# Side-chain substitutions in a minibinder against ribosomal protein eS6

The starting design was an 83-residue minibinder aimed at small ribosomal subunit protein eS6 from Natrialbaceae. All structures and outcomes here are computational predictions, and none comes from an assay.

Target sequence: MASFTVVVGDPESGSTYQLEAEEQDANRFIGKSIGEEVDGGAVGLDGYTLEITGGSDDAGRPLSPDVGGPNLEEVLMKEQQVGYRPNRKGERRRITVRGREVSDAVAQINAAIVAHGSDDVDELLSSDDE

Starting binder sequence: RNLPKPVWFNVDVSKLPEKEDYEEARRIARNHFDALIEKGLPPAFYSKKQLEIFLEFLEENGVDFFVFSSDLSDYLLVRVDFQ

Computed backbone of the complex, before any changes:
Amino acid sequence: MASFTVVVGDPESGSTYQLEAEEQDANRFIGKSIGEEVDGGAVGLDGYTLEITGGSDDAGRPLSPDVGGPNLEEVLMKEQQVGYRPNRKGERRRITVRGREVSDAVAQINAAIVAHGSDDVDELLSSDDE
Amino acid sequence: RNLPKPVWFNVDVSKLPEKEDYEEARRIARNHFDALIEKGLPPAFYSKKQLEIFLEFLEENGVDFFVFSSDLSDYLLVRVDFQ
């Protein structure tokens, strides 16, 4: 049984929602990559459209938009310093990442709302209590 | 004690506008900071100001983090470590 935690950010409100997608709803994410859209109905947000922005697998390795497919790869990335203490110029780190394509190896999907439906997010999510 | 897993997230800086009202950006960045600390939820940023303020919150609270840039695109990969 495929299942994902789907962390959805709403750019209009700044709110973040931790949602779940299981079985057939989870299958709507399989094969899609970072940057692609998924119908919000997969997480209970009927009428909304989501964009996959990232994610992580069960061992905590992040998905990378620069690596194709669903498999692990080591990439070299430049470590940067934000703020007062820059790292050494040109310093690079090998980071193990997973490719941008969602597979059943993924545990968490990060997404952002790119089109809002007619109902408020809070109303849609609270109706599950009924 | 068992330490929680690091939280990773991507930011595509090329898609973020440069300017946003400071008060609004701070409010949104604070929401993301609180969600990360309390629930382990990765943030989503909608301006460069939000990202900057969020990272300042991490620094001010002694939270370890690392920022990595890609050679192939304008995305950043951020790892936040919990103690």

The binder's second strand paired with a target strand, through backbone hydrogen bonds from V67 and S69 to target Q80 and K78. Binder W8, F68 and L77 covered a hydrophobic patch formed by target P62, M77 and I95, while binder S70 and S73 hydrogen-bonded to target D66. The first helix and the loop after it lay along the target's N-terminal strands.

Each candidate was compared with the parent, meaning the best design up to that point.

## F66R

F66R, in the binder's second strand, scored about level with the parent and was not kept. Phenylalanine had only grazed target E79, whereas arginine formed a salt bridge with it. The charges were complementary, but pairing them brought no evident gain.

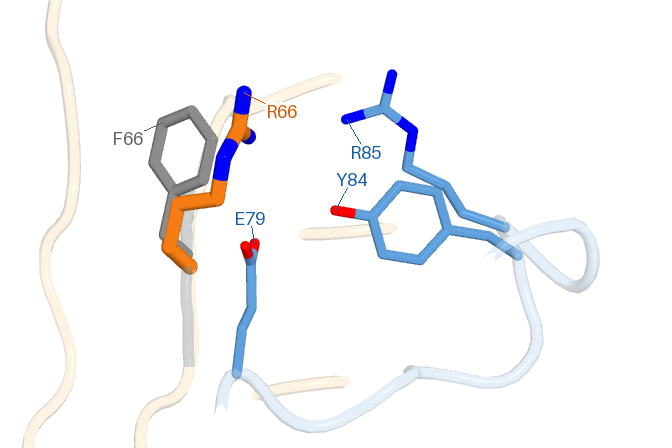
Binder F66R with target E79, Y84 and R85, showing the old side chain in gray, the new one in orange and target residues in blue. Here and below, any dashes link polar atoms that lie close in one sampled model; only those that persist from model to model count as bonds in the text.

## R27K

Making R27K in the first helix left the score essentially unchanged, so the parent stood. Arginine had hydrogen-bonded to the backbone of target S13, and lysine found no lasting partner. That bond appeared dispensable.

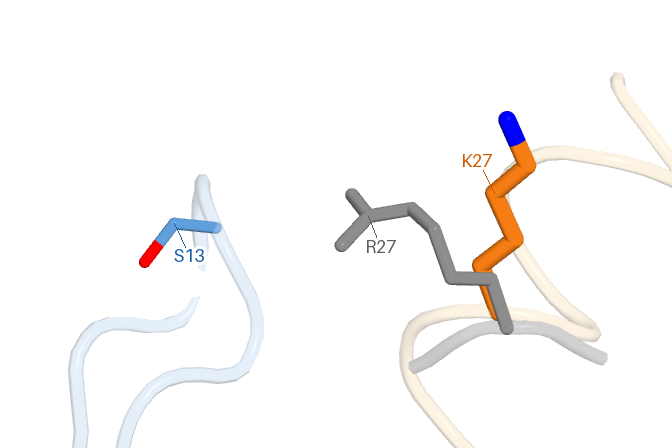
Binder R27K beside target S13.

## Y46N

The loop substitution Y46N scored above the parent and was carried forward. Tyrosine had hydrogen-bonded to the backbone of target G9 and D10 and rested against D10 and P11. Asparagine retained only the P11 contact, while binder I28 gained one with target S13. A smaller residue may have let the neighboring helix settle, although the contacts alone do not explain the improvement.

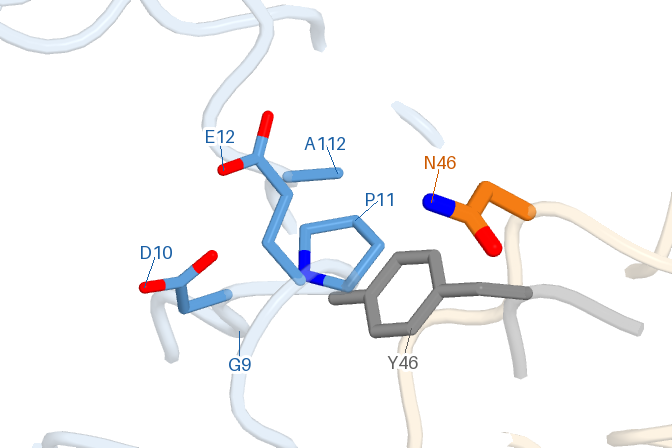
Binder Y46N with target G9, D10, P11, E12 and A112.

## E59R

E59R, in the second helix, was computed to be neutral and was dropped. Glutamate had brushed target G83, and arginine lay against target Y84 instead. The position seemed tolerant even of a charge reversal.

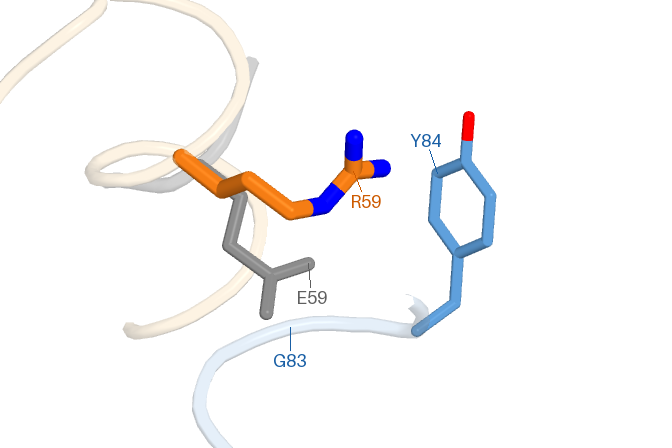
Binder E59R near target G83 and Y84.

## E24P

With E24P in the first helix, the candidate roughly tied the parent, which remained in place. Glutamate had made marginal contact with target E12, and proline had no persistent contact. Simply removing an acid near another acid did not help.

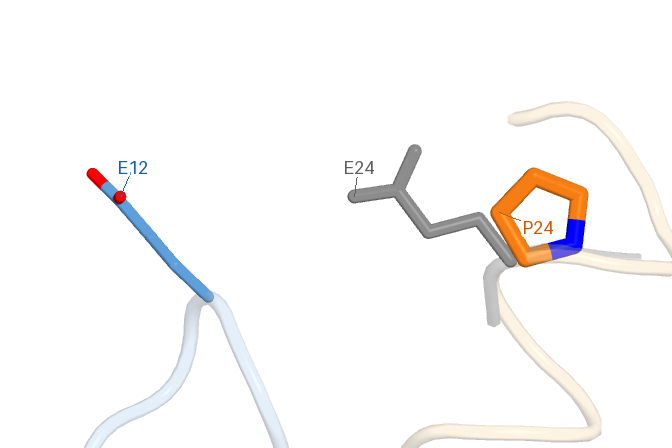
Binder E24P near target E12.

## F45L

F45L made no appreciable difference and was set aside. This loop phenylalanine had skimmed target P11, and leucine had no stable target contact. Elsewhere, binder E59 gained a hydrogen bond to the backbone of target G83, and binder K15 lost its salt bridge with target E51.

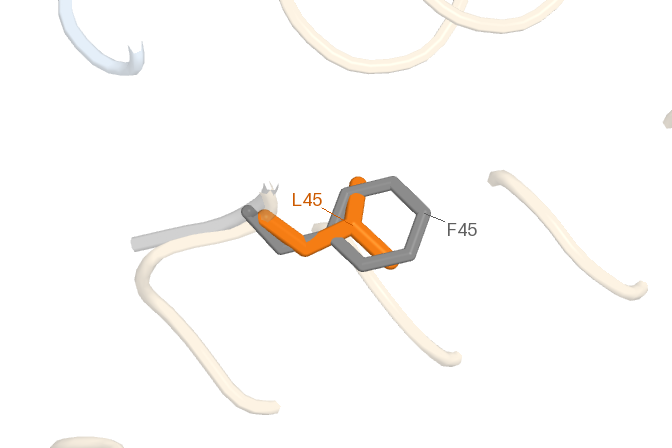
Binder F45L, with no target residue close enough to be drawn.

## K5L, V13L and E59M

Together, K5L, V13L and E59M scored much like the parent and were not adopted. In the binder's N-terminal loop, leucine 5 gave up lysine's hydrogen bond to the backbone of target D58 and only grazed D58 and A59. Loop position 13 had no steady partner with either side chain, while methionine 59 sat more fully against target G83 than glutamate had.

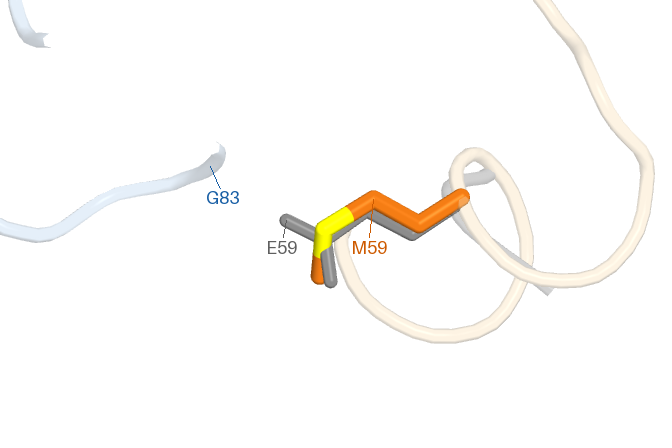
Binder E59M beside target G83.

## A35L

The parent also stayed after A35L, a first-helix substitution computed to be neutral. Alanine had hardly reached target T16, whereas leucine leaned against both S15 and T16. There was room for more bulk, but covering these small polar residues apparently added little.

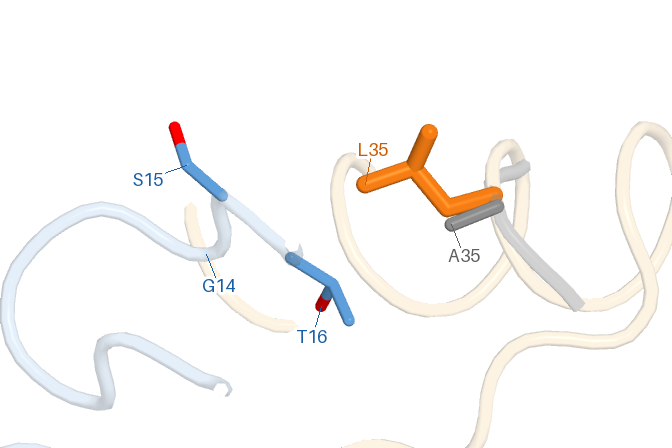
Binder A35L with target G14, S15 and T16.

## W8Y, P42F and S69D

The combination of W8Y, P42F and S69D was computed to be unfavorable and was discarded. In the first strand, tyrosine 8 kept tryptophan's contact with target P62 but lost its hydrogen bond to the G60 backbone. Loop residue 42 exchanged target V7 for Q108 while still touching N110, and aspartate 69 preserved serine's bonds to target K78 and Q80.

Binder F66 gained contact with target E79, and binder Y75 met target I34 but lost S64, D66 and M77. This candidate alone could not show which substitution was responsible.

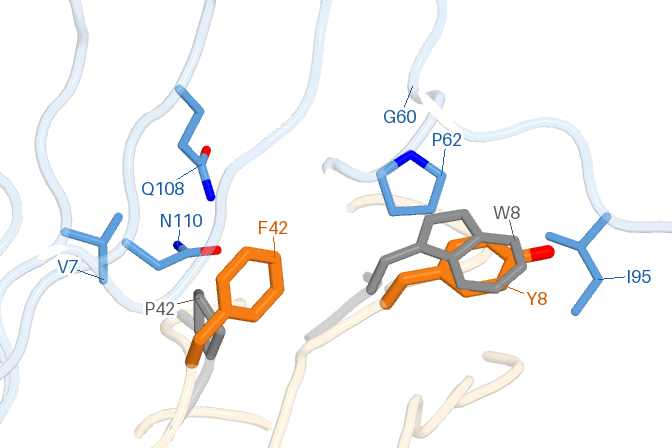
Binder P42F and W8Y with target V7, G60, P62, I95, Q108 and N110.

## P42F

On its own, P42F scored below the parent and was rejected. Proline had nestled against target V7 and N110. Phenylalanine again touched Q108 and N110 instead, and binder H32 lost its hydrogen bond to target T16. The compact, rigid proline probably suited this spot better, and its loss could have accounted for the preceding result.

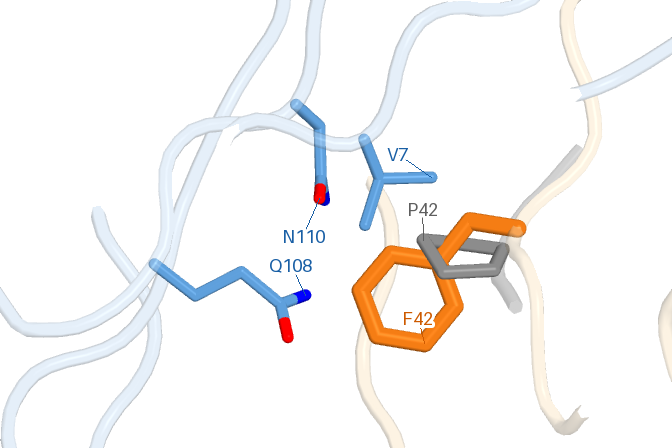
Binder P42F with target V7, Q108 and N110.

## V13A, A44Q and S69R

V13A, A44Q and S69R jointly came out about even with the parent and went no further. Position 13 still had no regular partner. In the loop, glutamine 44 kept alanine's contacts with target G9 and A112 and added hydrogen bonds to T53 and the A111 backbone. Arginine 69 retained the strand pairing with target K78 but lay against Q80 without serine's hydrogen bond. Binder I28 lost touch with target E12, and binder H32 lost its bond to T16, so gains and losses may have offset each other.

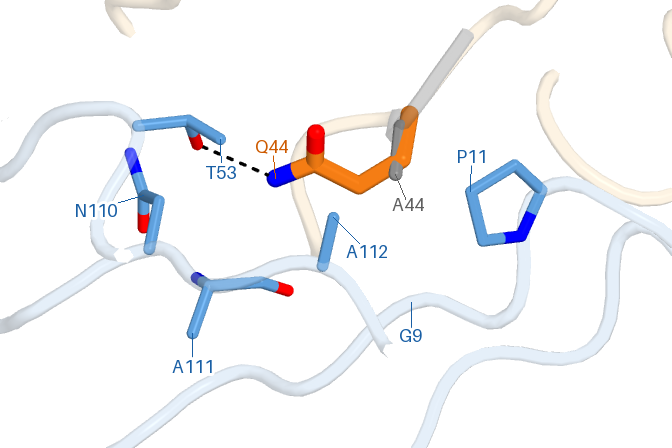
Binder A44Q with target G9, P11, T53, N110, A111 and A112.

## S73T

No real change in score followed S73T, and serine was retained. Both residues hydrogen-bonded from this loop to target D66, as expected of side chains that share a hydroxyl.

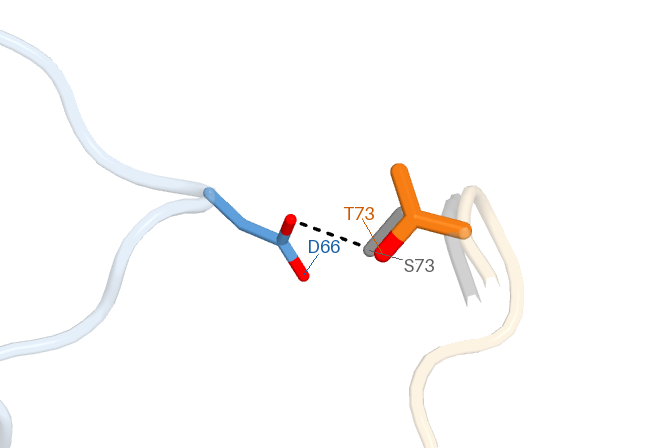
Binder S73T beside target D66.

## H32F

H32F, in the first helix, was computed to be favorable and became the new parent. Histidine had touched target G14 and hydrogen-bonded to T16. Phenylalanine gave up that bond and lay against both P11 and G14. Proline's ring and glycine's exposed backbone offer good surfaces for a nonpolar aromatic ring, which plausibly explains the gain.

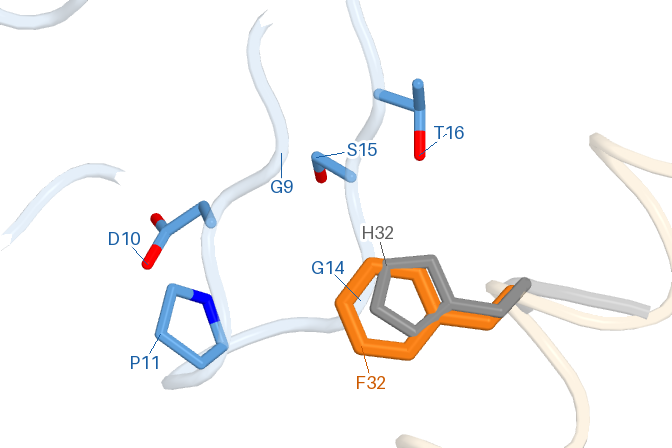
Binder H32F with target G9, D10, P11, G14, S15 and T16.

## S73T

Tried on the parent carrying F32, S73T again scored about the same and was not kept. The hydrogen bond to target D66 survived, although neighboring binder L72 lost its contact with that aspartate.

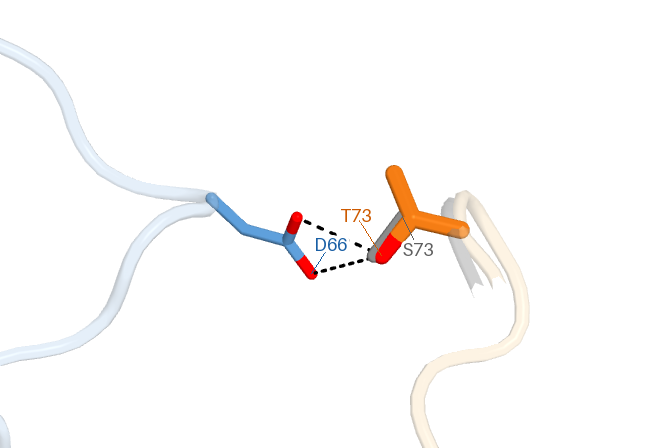
Binder S73T and target D66.

## F32K, P42A and S69Y

The candidate with F32K, P42A and S69Y scored far below the parent and was discarded. Lysine 32 kept target G14 but traded the P11 contact for a hydrogen bond to the D10 backbone. Alanine 42 only skimmed target V7, T16 and N110, where proline had fitted against V7 and N110. Tyrosine 69 kept the bonds to target K78 and Q80 and added side-chain contact with K78.

Binder W8 gained a backbone hydrogen bond to target N110, while binder V67 and L77 lost packing with target Q80 and I95, respectively. Weaker nonpolar contact at positions 32 and 42 would fit the earlier results, but none of these substitutions was tested alone.

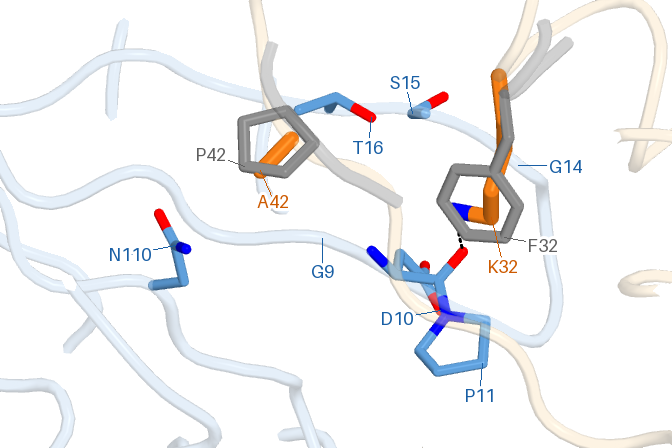
Binder F32K and P42A with target G9, D10, P11, G14, S15, T16 and N110.

## P6F, E24K and F66R

P6F, E24K and F66R together scored above the parent, and all three were carried forward. In the first strand, phenylalanine 6 reached target G60, where proline had lacked a steady contact. Lysine 24 turned glutamate's glancing approach to target E12 into a salt bridge. Arginine 66 again paired with target E79, which phenylalanine had only grazed, though it also came near the like charge of target R93.

Binder I28 and E59 gained contacts with target P11 and V82, respectively, and binder N46 hydrogen-bonded to target E12. F66R alone had been neutral on an earlier parent, hinting that the other substitutions mattered, but the credit could not be assigned.

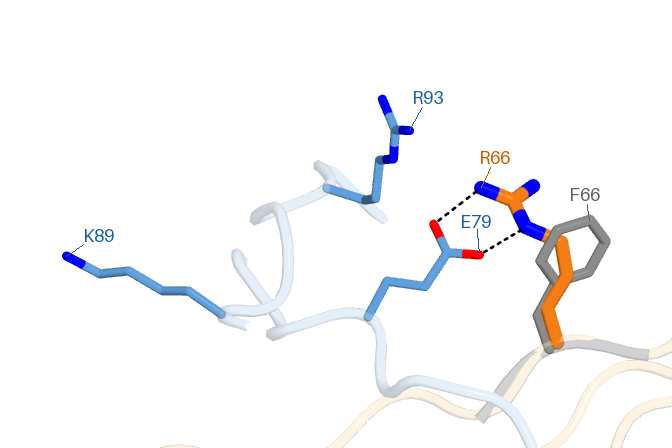
Binder F66R with target E79, K89 and R93.

## L41N, F45L and S70M

L41N, F45L and S70M, all in loops, were jointly computed to be neutral, and the parent was retained. Asparagine 41 kept leucine's contacts with target V7 and T16, lost Q18 and added a hydrogen bond to T16. Leucine 45 again lost the faint contact with target P11. Methionine 70 replaced serine's hydrogen bond to target D66 with packing against D66, V75 and M77.

Other contacts shifted both ways: binder N10 gained target T53 and P65, for example, while binder W8 lost target I95 and binder N46 lost its bond to E12.

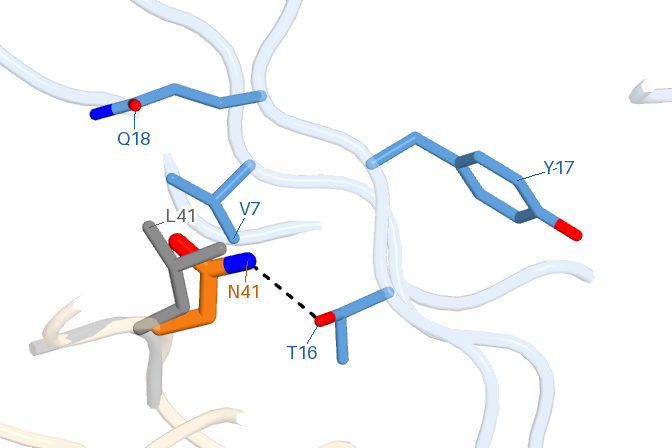
Binder L41N with target V7, T16, Y17 and Q18.

## The final design and what the target wants

The best design carried P6F, E24K, H32F, Y46N and F66R. It scored far above the starting design, and its interface was predicted with confidence.

Final binder sequence: RNLPKFVWFNVDVSKLPEKEDYEKARRIARNFFDALIEKGLPPAFNSKKQLEIFLEFLEENGVDFRVFSSDLSDYLLVRVDFQ

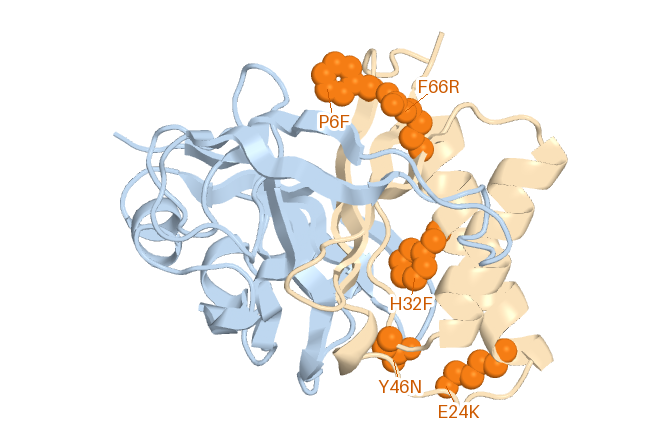
The final complex, with the target in pale blue, the binder in pale orange and side chains that differ from the start as orange spheres.

The predictions favor a binder that pairs its strand at positions 67 and 69 with target Q80 and K78, and covers target P62, M77 and I95 with large hydrophobic residues such as W8, F68 and L77. Around this core, binder S73 offered a hydroxyl to target D66, and binder D71 paired with target R92. These features persisted from the start, though most were never varied.

The clearest predicted preferences lay along the target's N-terminal strands and loop: phenylalanine at binder position 32 against target P11 and G14, asparagine rather than tyrosine at 46, and proline at 42 against target V7 and N110. An aromatic residue at binder position 6, with positive charges at 24 and 66 facing target E12 and E79, was favored as a set.

The predictions argue against a bulky ring at position 42 and, less specifically, against the combination of lysine 32, alanine 42 and tyrosine 69. They also give little reason to add contacts for their own sake, since extra packing at binder positions 35 and 59 left the computed outcome about the same.